# Fitting a minibinder to a universal stress protein, one swap at a time

A tyrosine stands out from a helix of the target, a universal stress protein, next to a strand rich in nonpolar residues. An 88-residue minibinder is modelled against this site.

Target sequence: MKFQRVLIGIDDSKYAENAAQYGFELARQFNAEVALVHIVEPVVTTPLNDSSMMGSIIPSLSGGVEEAEVINAQQEYSRKLINDTIDKLGSGLTVTQFNEIGSTSDTIIDCAARFRADLIVIGTHSRTGLDRFLMGSVAESIVRHSPVAVLVIPMKEEEAKP

Starting binder: NDLEDLGVNVEVLEGRGDGDDYEIVAVYFIENPDGLSFRVIFLRDPDDPDAPPTPVIIMYVEEDLSEEQRRFMRRVLVAIMRAIEELN

Here is the predicted structure of the unmutated complex.
Amino acid sequence: MKFQRVLIGIDDSKYAENAAQYGFELARQFNAEVALVHIVEPVVTTPLNDSSMMGSIIPSLSGGVEEAEVINAQQEYSRKLINDTIDKLGSGLTVTQFNEIGSTSDTIIDCAARFRADLIVIGTHSRTGLDRFLMGSVAESIVRHSPVAVLVIPMKEEEAKP
Amino acid sequence: NDLEDLGVNVEVLEGRGDGDDYEIVAVYFIENPDGLSFRVIFLRDPDDPDAPPTPVIIMYVEEDLSEEQRRFMRRVLVAIMRAIEELN
């Protein structure tokens, strides 16, 4: 197994940035190509039965204009996050960008397949799943379904070791 | 190997865990007294037992590591990944 195509999942959390730092360092050491993935999960929009102040605006959003502005803001945020990460960590590397909407674990695996990744790098902030070794339901889902190696970087809380 | 040259302890815990969607075929513990801790877990799909196991590397990073400690963590990570490349 050769680590030549590394896919890194990011968000704006401290542990995701830390995980990305290690992912880019690996890519440099192995002369690997990198893909960055930022996924926007569907936002729970304000219900149509919202308050009068938000209700006055929300019917407009349901009509499309305010919805488009929300989508634009999410896309601008995602693009900024990806570009900032590349500026900070990706100097001298060619980075493929995935800005996707969907379920995080499924979408990461789909992006890995499209990129032909041989390593997925993710951070997480909680521990669930595989006994004492994995963190978070997203990380567990990726590990369970990934056909390729996975590097998981959990937030340090309490180590599950003998 | 390269891991021992870095002064880390490597313990092998051969074990099985029959989960719902995966089987644990091997676990490696890699740690030192300075707070470095890795787990390398090899998973197999129980529905496809002839497939090669998938490696999962868990890297436990403390928030307040010095830059020297972070550099050491990176060197150990690279050594782990190189060892995984050699296993196939």

In the starting model, the binder's fourth strand pairs with target V150 and V152, while its second helix lies across target F3, Y22, L26 and F30. All structures here are computed rather than measured, and each effect comes from comparing the predicted interfaces. Every variant is made from, and judged against, the best design so far, called the reference.

## 1. Y22F

Binder Y22, a loop residue not to be confused with the target's tyrosine of the same number, rests against target R144. With phenylalanine there, predicted affinity holds steady. The ring still meets R144, so the hydroxyl appears dispensable. The starting design remains the reference.

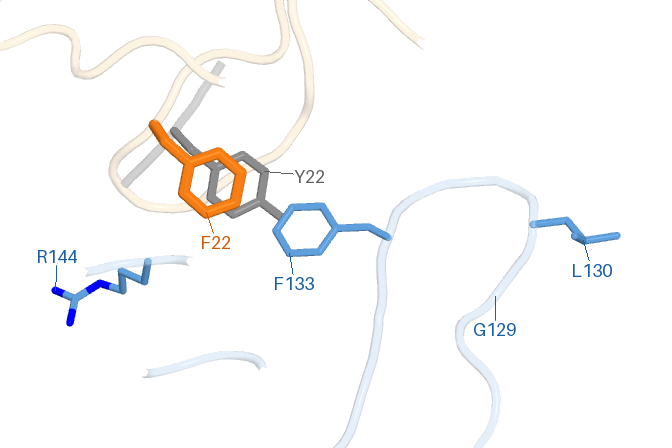
Y22F near target F133 and R144, with the old side chain in gray, the new one in orange and target residues in blue. In every panel, a dashed line is a polar contact in that particular model; a bond that most other predictions lack is treated as absent in the text.

## 2. I57W

Binder I57, in the fourth strand, forms backbone hydrogen bonds with target V150 and V152, and its side chain touches L151. The tryptophan variant is predicted to bind far worse and is discarded. It yields no reliable pose, so its contacts cannot be read. The large indole probably cannot fit where the strands meet.

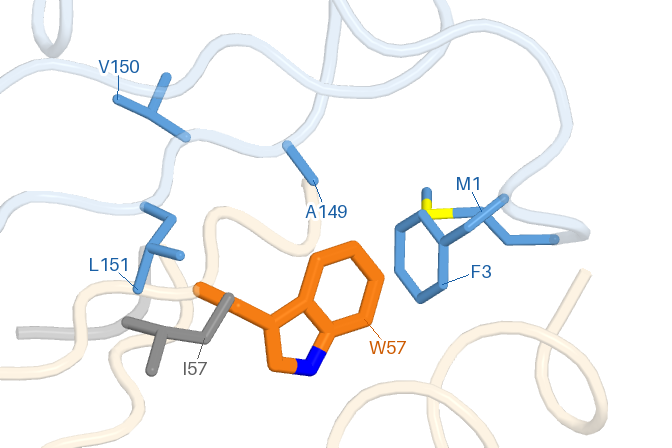
I57W laid onto the earlier design's pose, with target F3, A149, V150 and L151.

## 3. L65E

Binder L65 sits in a loop and has no consistent contact with the target. Glutamate brings a predicted gain, and this variant becomes the reference.

E65 forms a hydrogen bond with target Y22, whose hydroxyl is a natural partner for a carboxylate. Binder I24 also reaches target F133, Y60 bonds to the backbone of target R132, and V61 meets target M155. Meanwhile, binder R74 loses target Y22 and M81 loses target L119. The new bond to the tyrosine plausibly helps by anchoring the loop, though the other shifts may contribute.

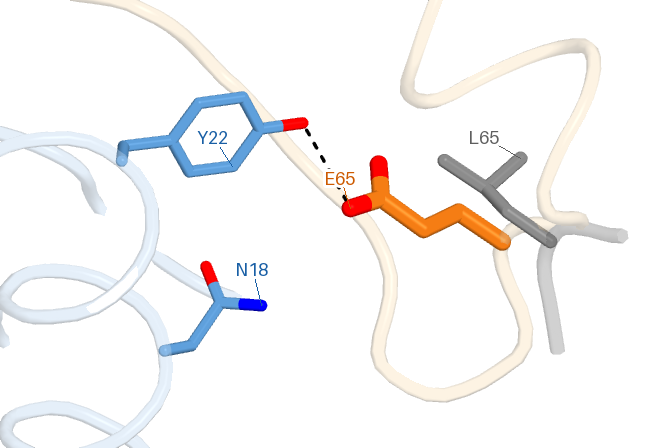
L65E with target N18 and Y22.

## 4. T54I

Binder T54, in the fourth strand, lies against target V148. Isoleucine leaves predicted binding about where it was. It touches target P147 as well, but contacts elsewhere fade, including binder I24 with target F133. Extra nonpolar surface here seems to offer no net benefit, and threonine stays.

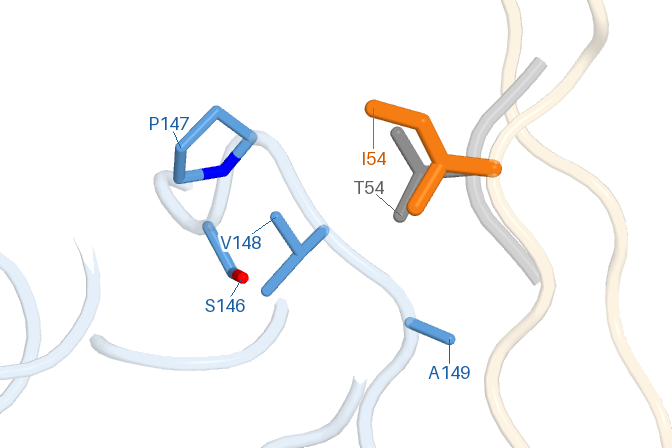
T54I beside target S146, P147, V148 and A149.

## 5. L77E

Binder L77, in the second helix, nestles against target L26 and L151. With glutamate, predicted affinity falls sharply, and the swap is dropped.

The pose shifts: E77 now lies by target K2 and F30, binder M73 takes up target L26, and V61 loses target I153. Burying a charge between leucines is costly, which likely explains why the binder settles elsewhere.

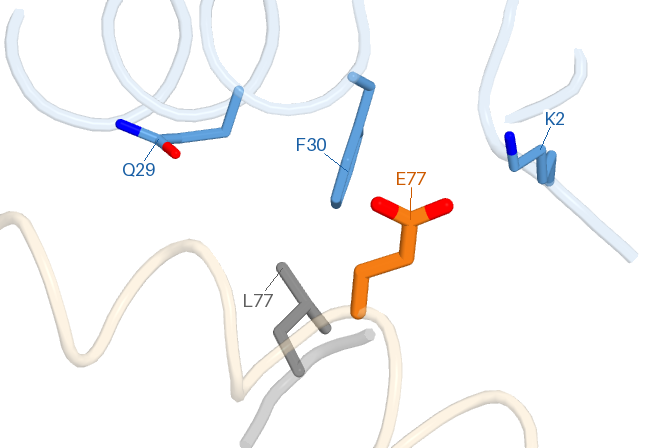
L77E, with the old binder laid onto the new pose, near target K2, Q29 and F30.

## 6. D64N

Binder D64, in a loop, touches target E158, putting like charges close together. Asparagine produces no clear predicted change and is not kept. It removes the charge but only grazes E158. Any repulsion may be mild here, near the end of the target chain, where water could screen it.

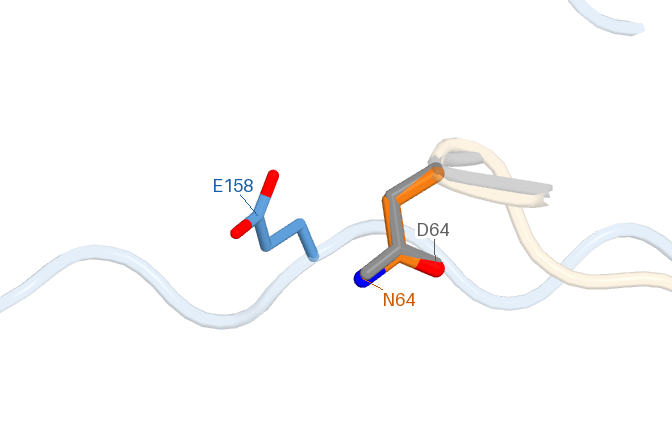
D64N next to target E158.

## 7. R74M

Binder R74, in the second helix, leans on target E25 and forms a salt bridge with it. The methionine variant is predicted to bind about equally well. M74 contacts target Y22, E25 and L26, while binder R70 also loses a salt bridge to E25. Nonpolar contact may offset the lost charge pairing. Arginine is retained.

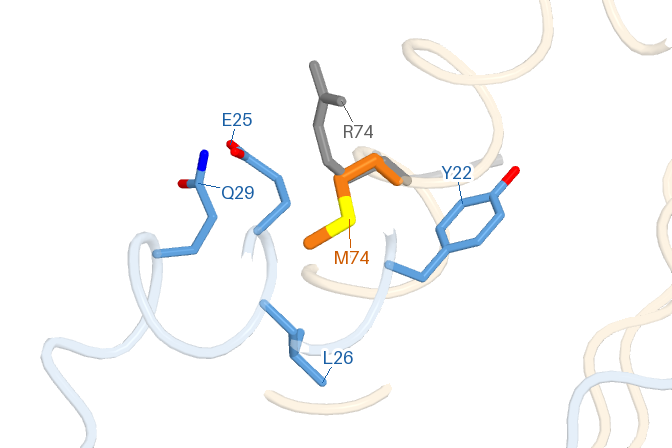
R74M among target Y22, E25, L26 and Q29.

## 8. I57V

Valine trims a carbon from binder I57, the strand residue that touches target L151 and bonds to V150 and V152. Predicted affinity is essentially unchanged, and V57 keeps all those contacts. Set beside the tryptophan result, this suggests that the position accepts compact, branched side chains but not much bulk. The reference keeps isoleucine.

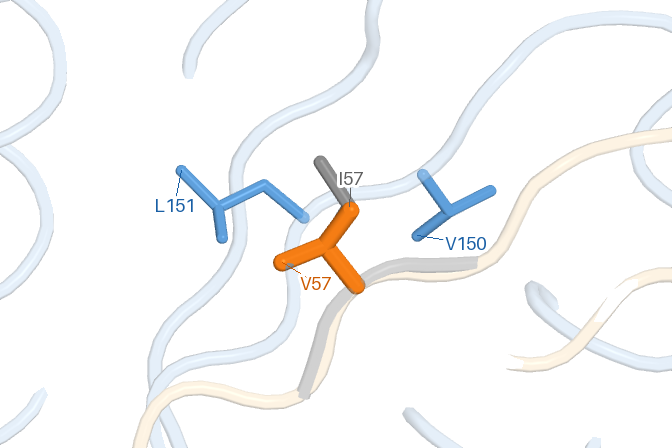
I57V against target V150 and L151.

## 9. R39K

Binder R39, in the third strand, only brushes target R132 and F133. Lysine gives neither a predicted gain nor a loss, and is not adopted. It keeps the positive charge and skims target D131, R132 and F133, contacts probably too light to matter.

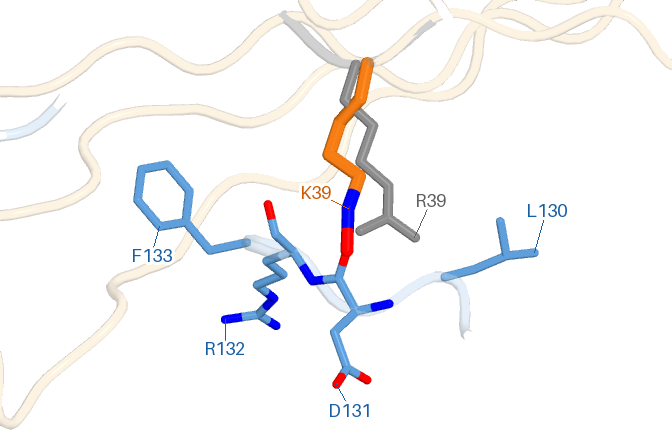
R39K near target D131, R132 and F133.

## 10. M59A

Binder M59, in the fourth strand, touches target Y22 and I153 and bonds through its backbone to V152. Alanine is expected to make a comparable binder. The side-chain contacts vanish, but the backbone bond survives, and binder E65 and L77 now press against target Y22. These neighbours may compensate for the missing side chain. Methionine stays.

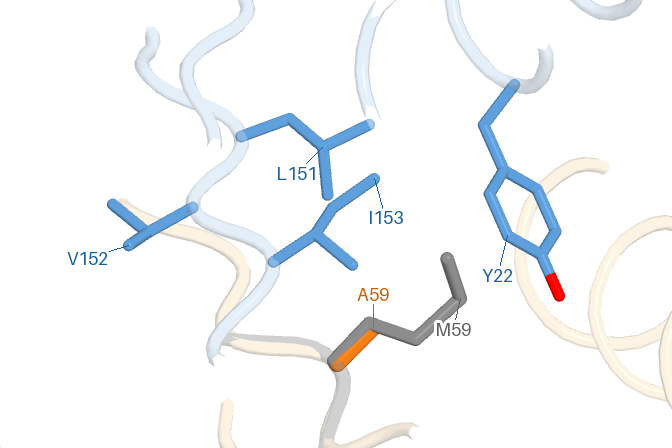
M59A with target Y22, L151, V152 and I153.

## 11. I58M

Binder I58, on the same strand, contacts target F133 and P154. Predicted binding stays level with methionine, so the reference stands. M58 keeps P154 and exchanges F133 for target M135 and V152, apparently trading one nonpolar fit for an equivalent one.

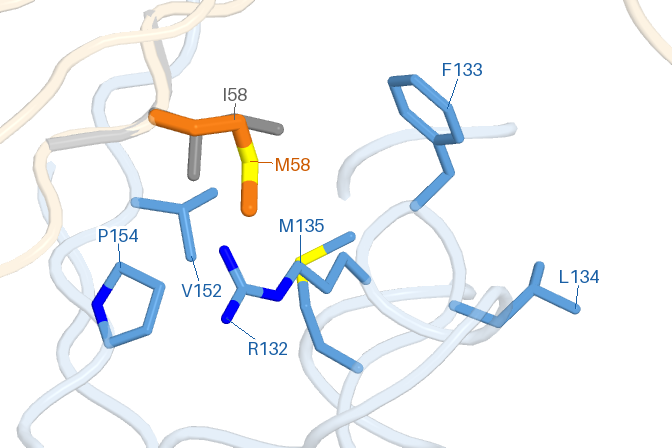
I58M among target F133, M135, V152 and P154.

## 12. R74F

Phenylalanine replaces binder R74, the salt-bridge partner of target E25. The predicted effect is negligible, and the swap is set aside. Like methionine, the ring lies against target Y22, E25 and L26. This spot seems equally suited to charge pairing and nonpolar contact.

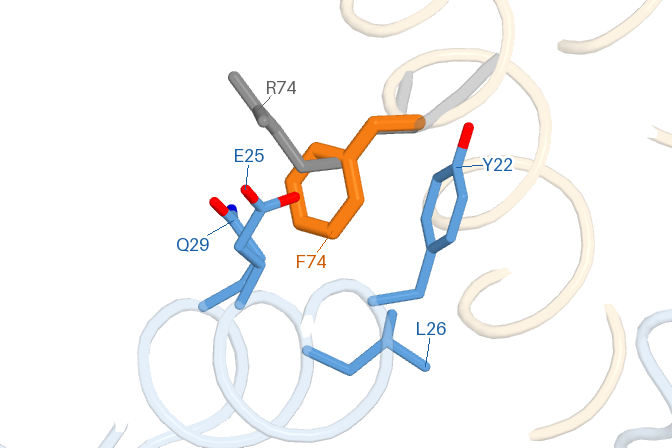
R74F with target Y22, E25, L26 and Q29.

## 13. R82E

Binder R82, in the second helix, touches target F30 and donates a hydrogen bond to the backbone of Q29. Reversing its charge hardly moves predicted affinity. Glutamate cannot donate that bond but still rests on F30, which suggests that the bond adds little. Arginine remains.

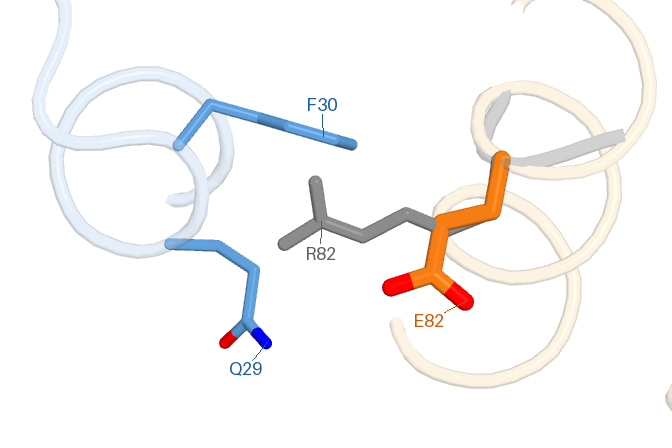
R82E beside target Q29 and F30.

## 14. I24V

Binder I24, in the second strand, touches target F133. The valine variant is predicted to bind much as the reference does, and is not carried forward. V24 has no lasting target contact, and binder I58 moves from F133 to target M135. Contact with F133 thus looks optional.

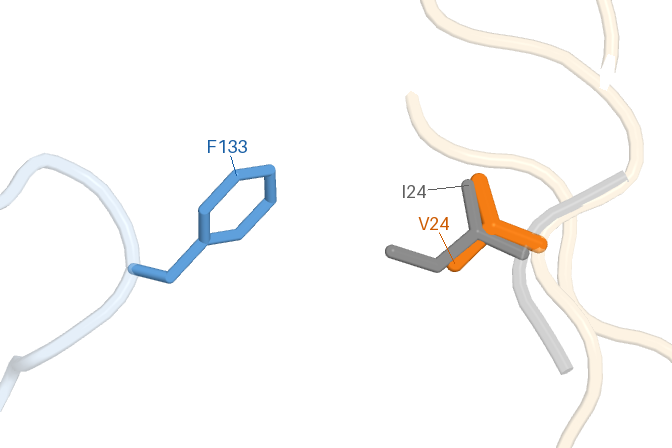
I24V near target F133.

## 15. E31S

Binder E31, also in the second strand, makes no regular contact with the target. With serine, the design is predicted to bind better, and L65E+E31S becomes the reference.

S31 has no regular target contact either, and a few contacts elsewhere disappear, including binder I24 with target F133 and Y60 with target R132. The contacts do not explain this gain. An effect on the binder's own fold or charge is possible but unproven.

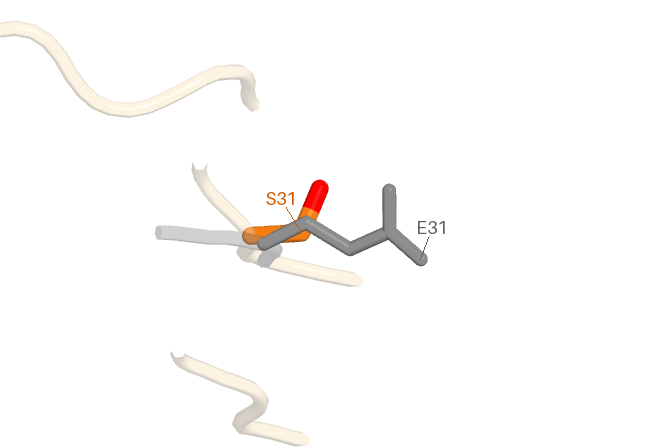
E31S, with no target residue close enough to be drawn.

## 16. R74M

In the reference carrying S31, binder R74 still pairs with target E25, and methionine is tried again. Predicted affinity neither rises nor falls appreciably. M74 once more touches target Y22, E25 and L26, consistent with an even trade. The swap is not kept.

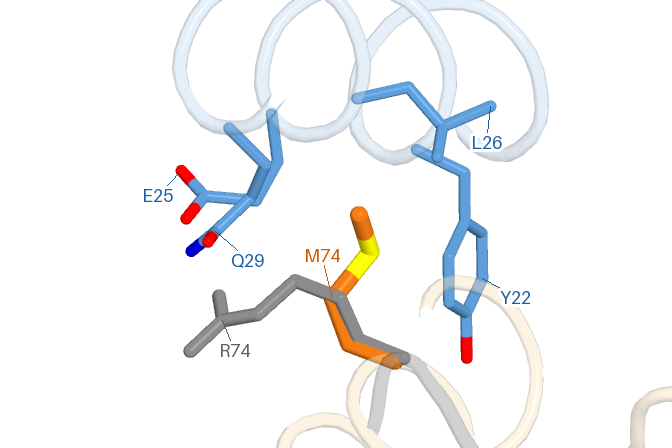
R74M in the S31 design, with target Y22, E25, L26 and Q29.

## 17. D64N

Binder D64 still sits against the like-charged target E158 in this reference. Asparagine again gives a similar predicted affinity. This time N64 stays in full contact with E158, yet removing the charge brings no evident benefit, so the repulsion is probably minor. Aspartate stays.

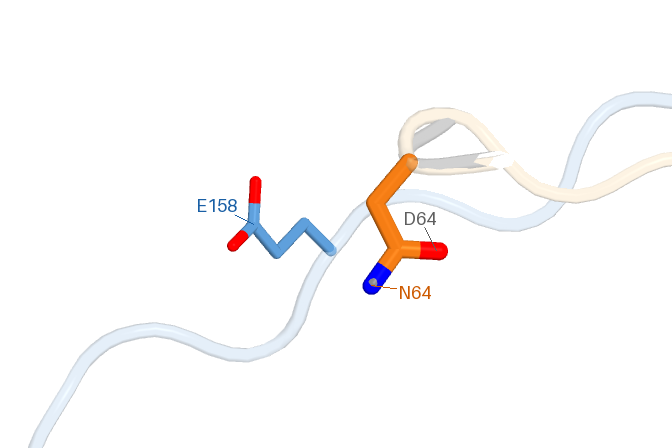
D64N in the S31 design, beside target E158.

## The resulting design

The best design is L65E+E31S. It is expected to be a far stronger binder than the starting design, and its interface is modelled with confidence.

Final binder: NDLEDLGVNVEVLEGRGDGDDYEIVAVYFISNPDGLSFRVIFLRDPDDPDAPPTPVIIMYVEEDESEEQRRFMRRVLVAIMRAIEELN

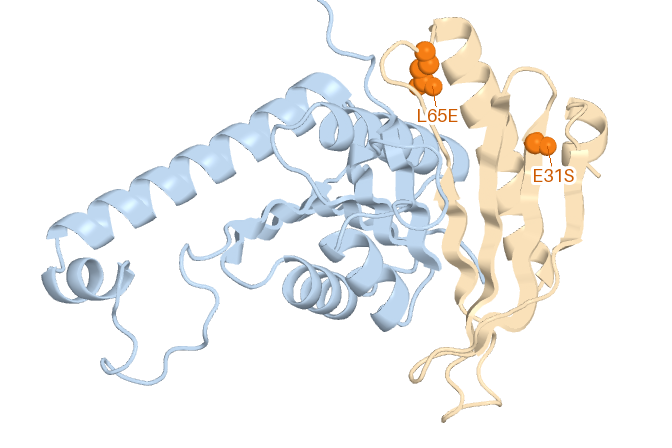
The whole final complex, with the target in pale blue, the binder in pale orange and side chains that differ from the start as orange spheres.

## What this target wants

The predictions favor a binder that pairs a strand with the target's and covers the neighbouring nonpolar patch with a helix. Binder P55, I57, M59 and V61 supply backbone hydrogen bonds along target V150 to K156. Position 57 suits a compact branched residue, isoleucine or valine, while position 59 tolerates even alanine.

On the helix, the models favor leucine at binder position 77, against target L26 and L151. Binder M81, I84 and E85 cover target F3, though they go untested, as do the salt bridges from binder D21 to target R144 and from E63 to target K14.

Beyond that core, the predictions favor glutamate at binder position 65, hydrogen-bonded to target Y22, and serine at 31, for reasons that remain unclear. Binder positions 22, 24, 39, 54, 58, 64, 74 and 82 accept the swaps tried without a predicted gain, so an added contact alone is no sign of improvement. The clearest things to avoid, by these predictions, are a bulky ring at position 57 and a negative charge at position 77.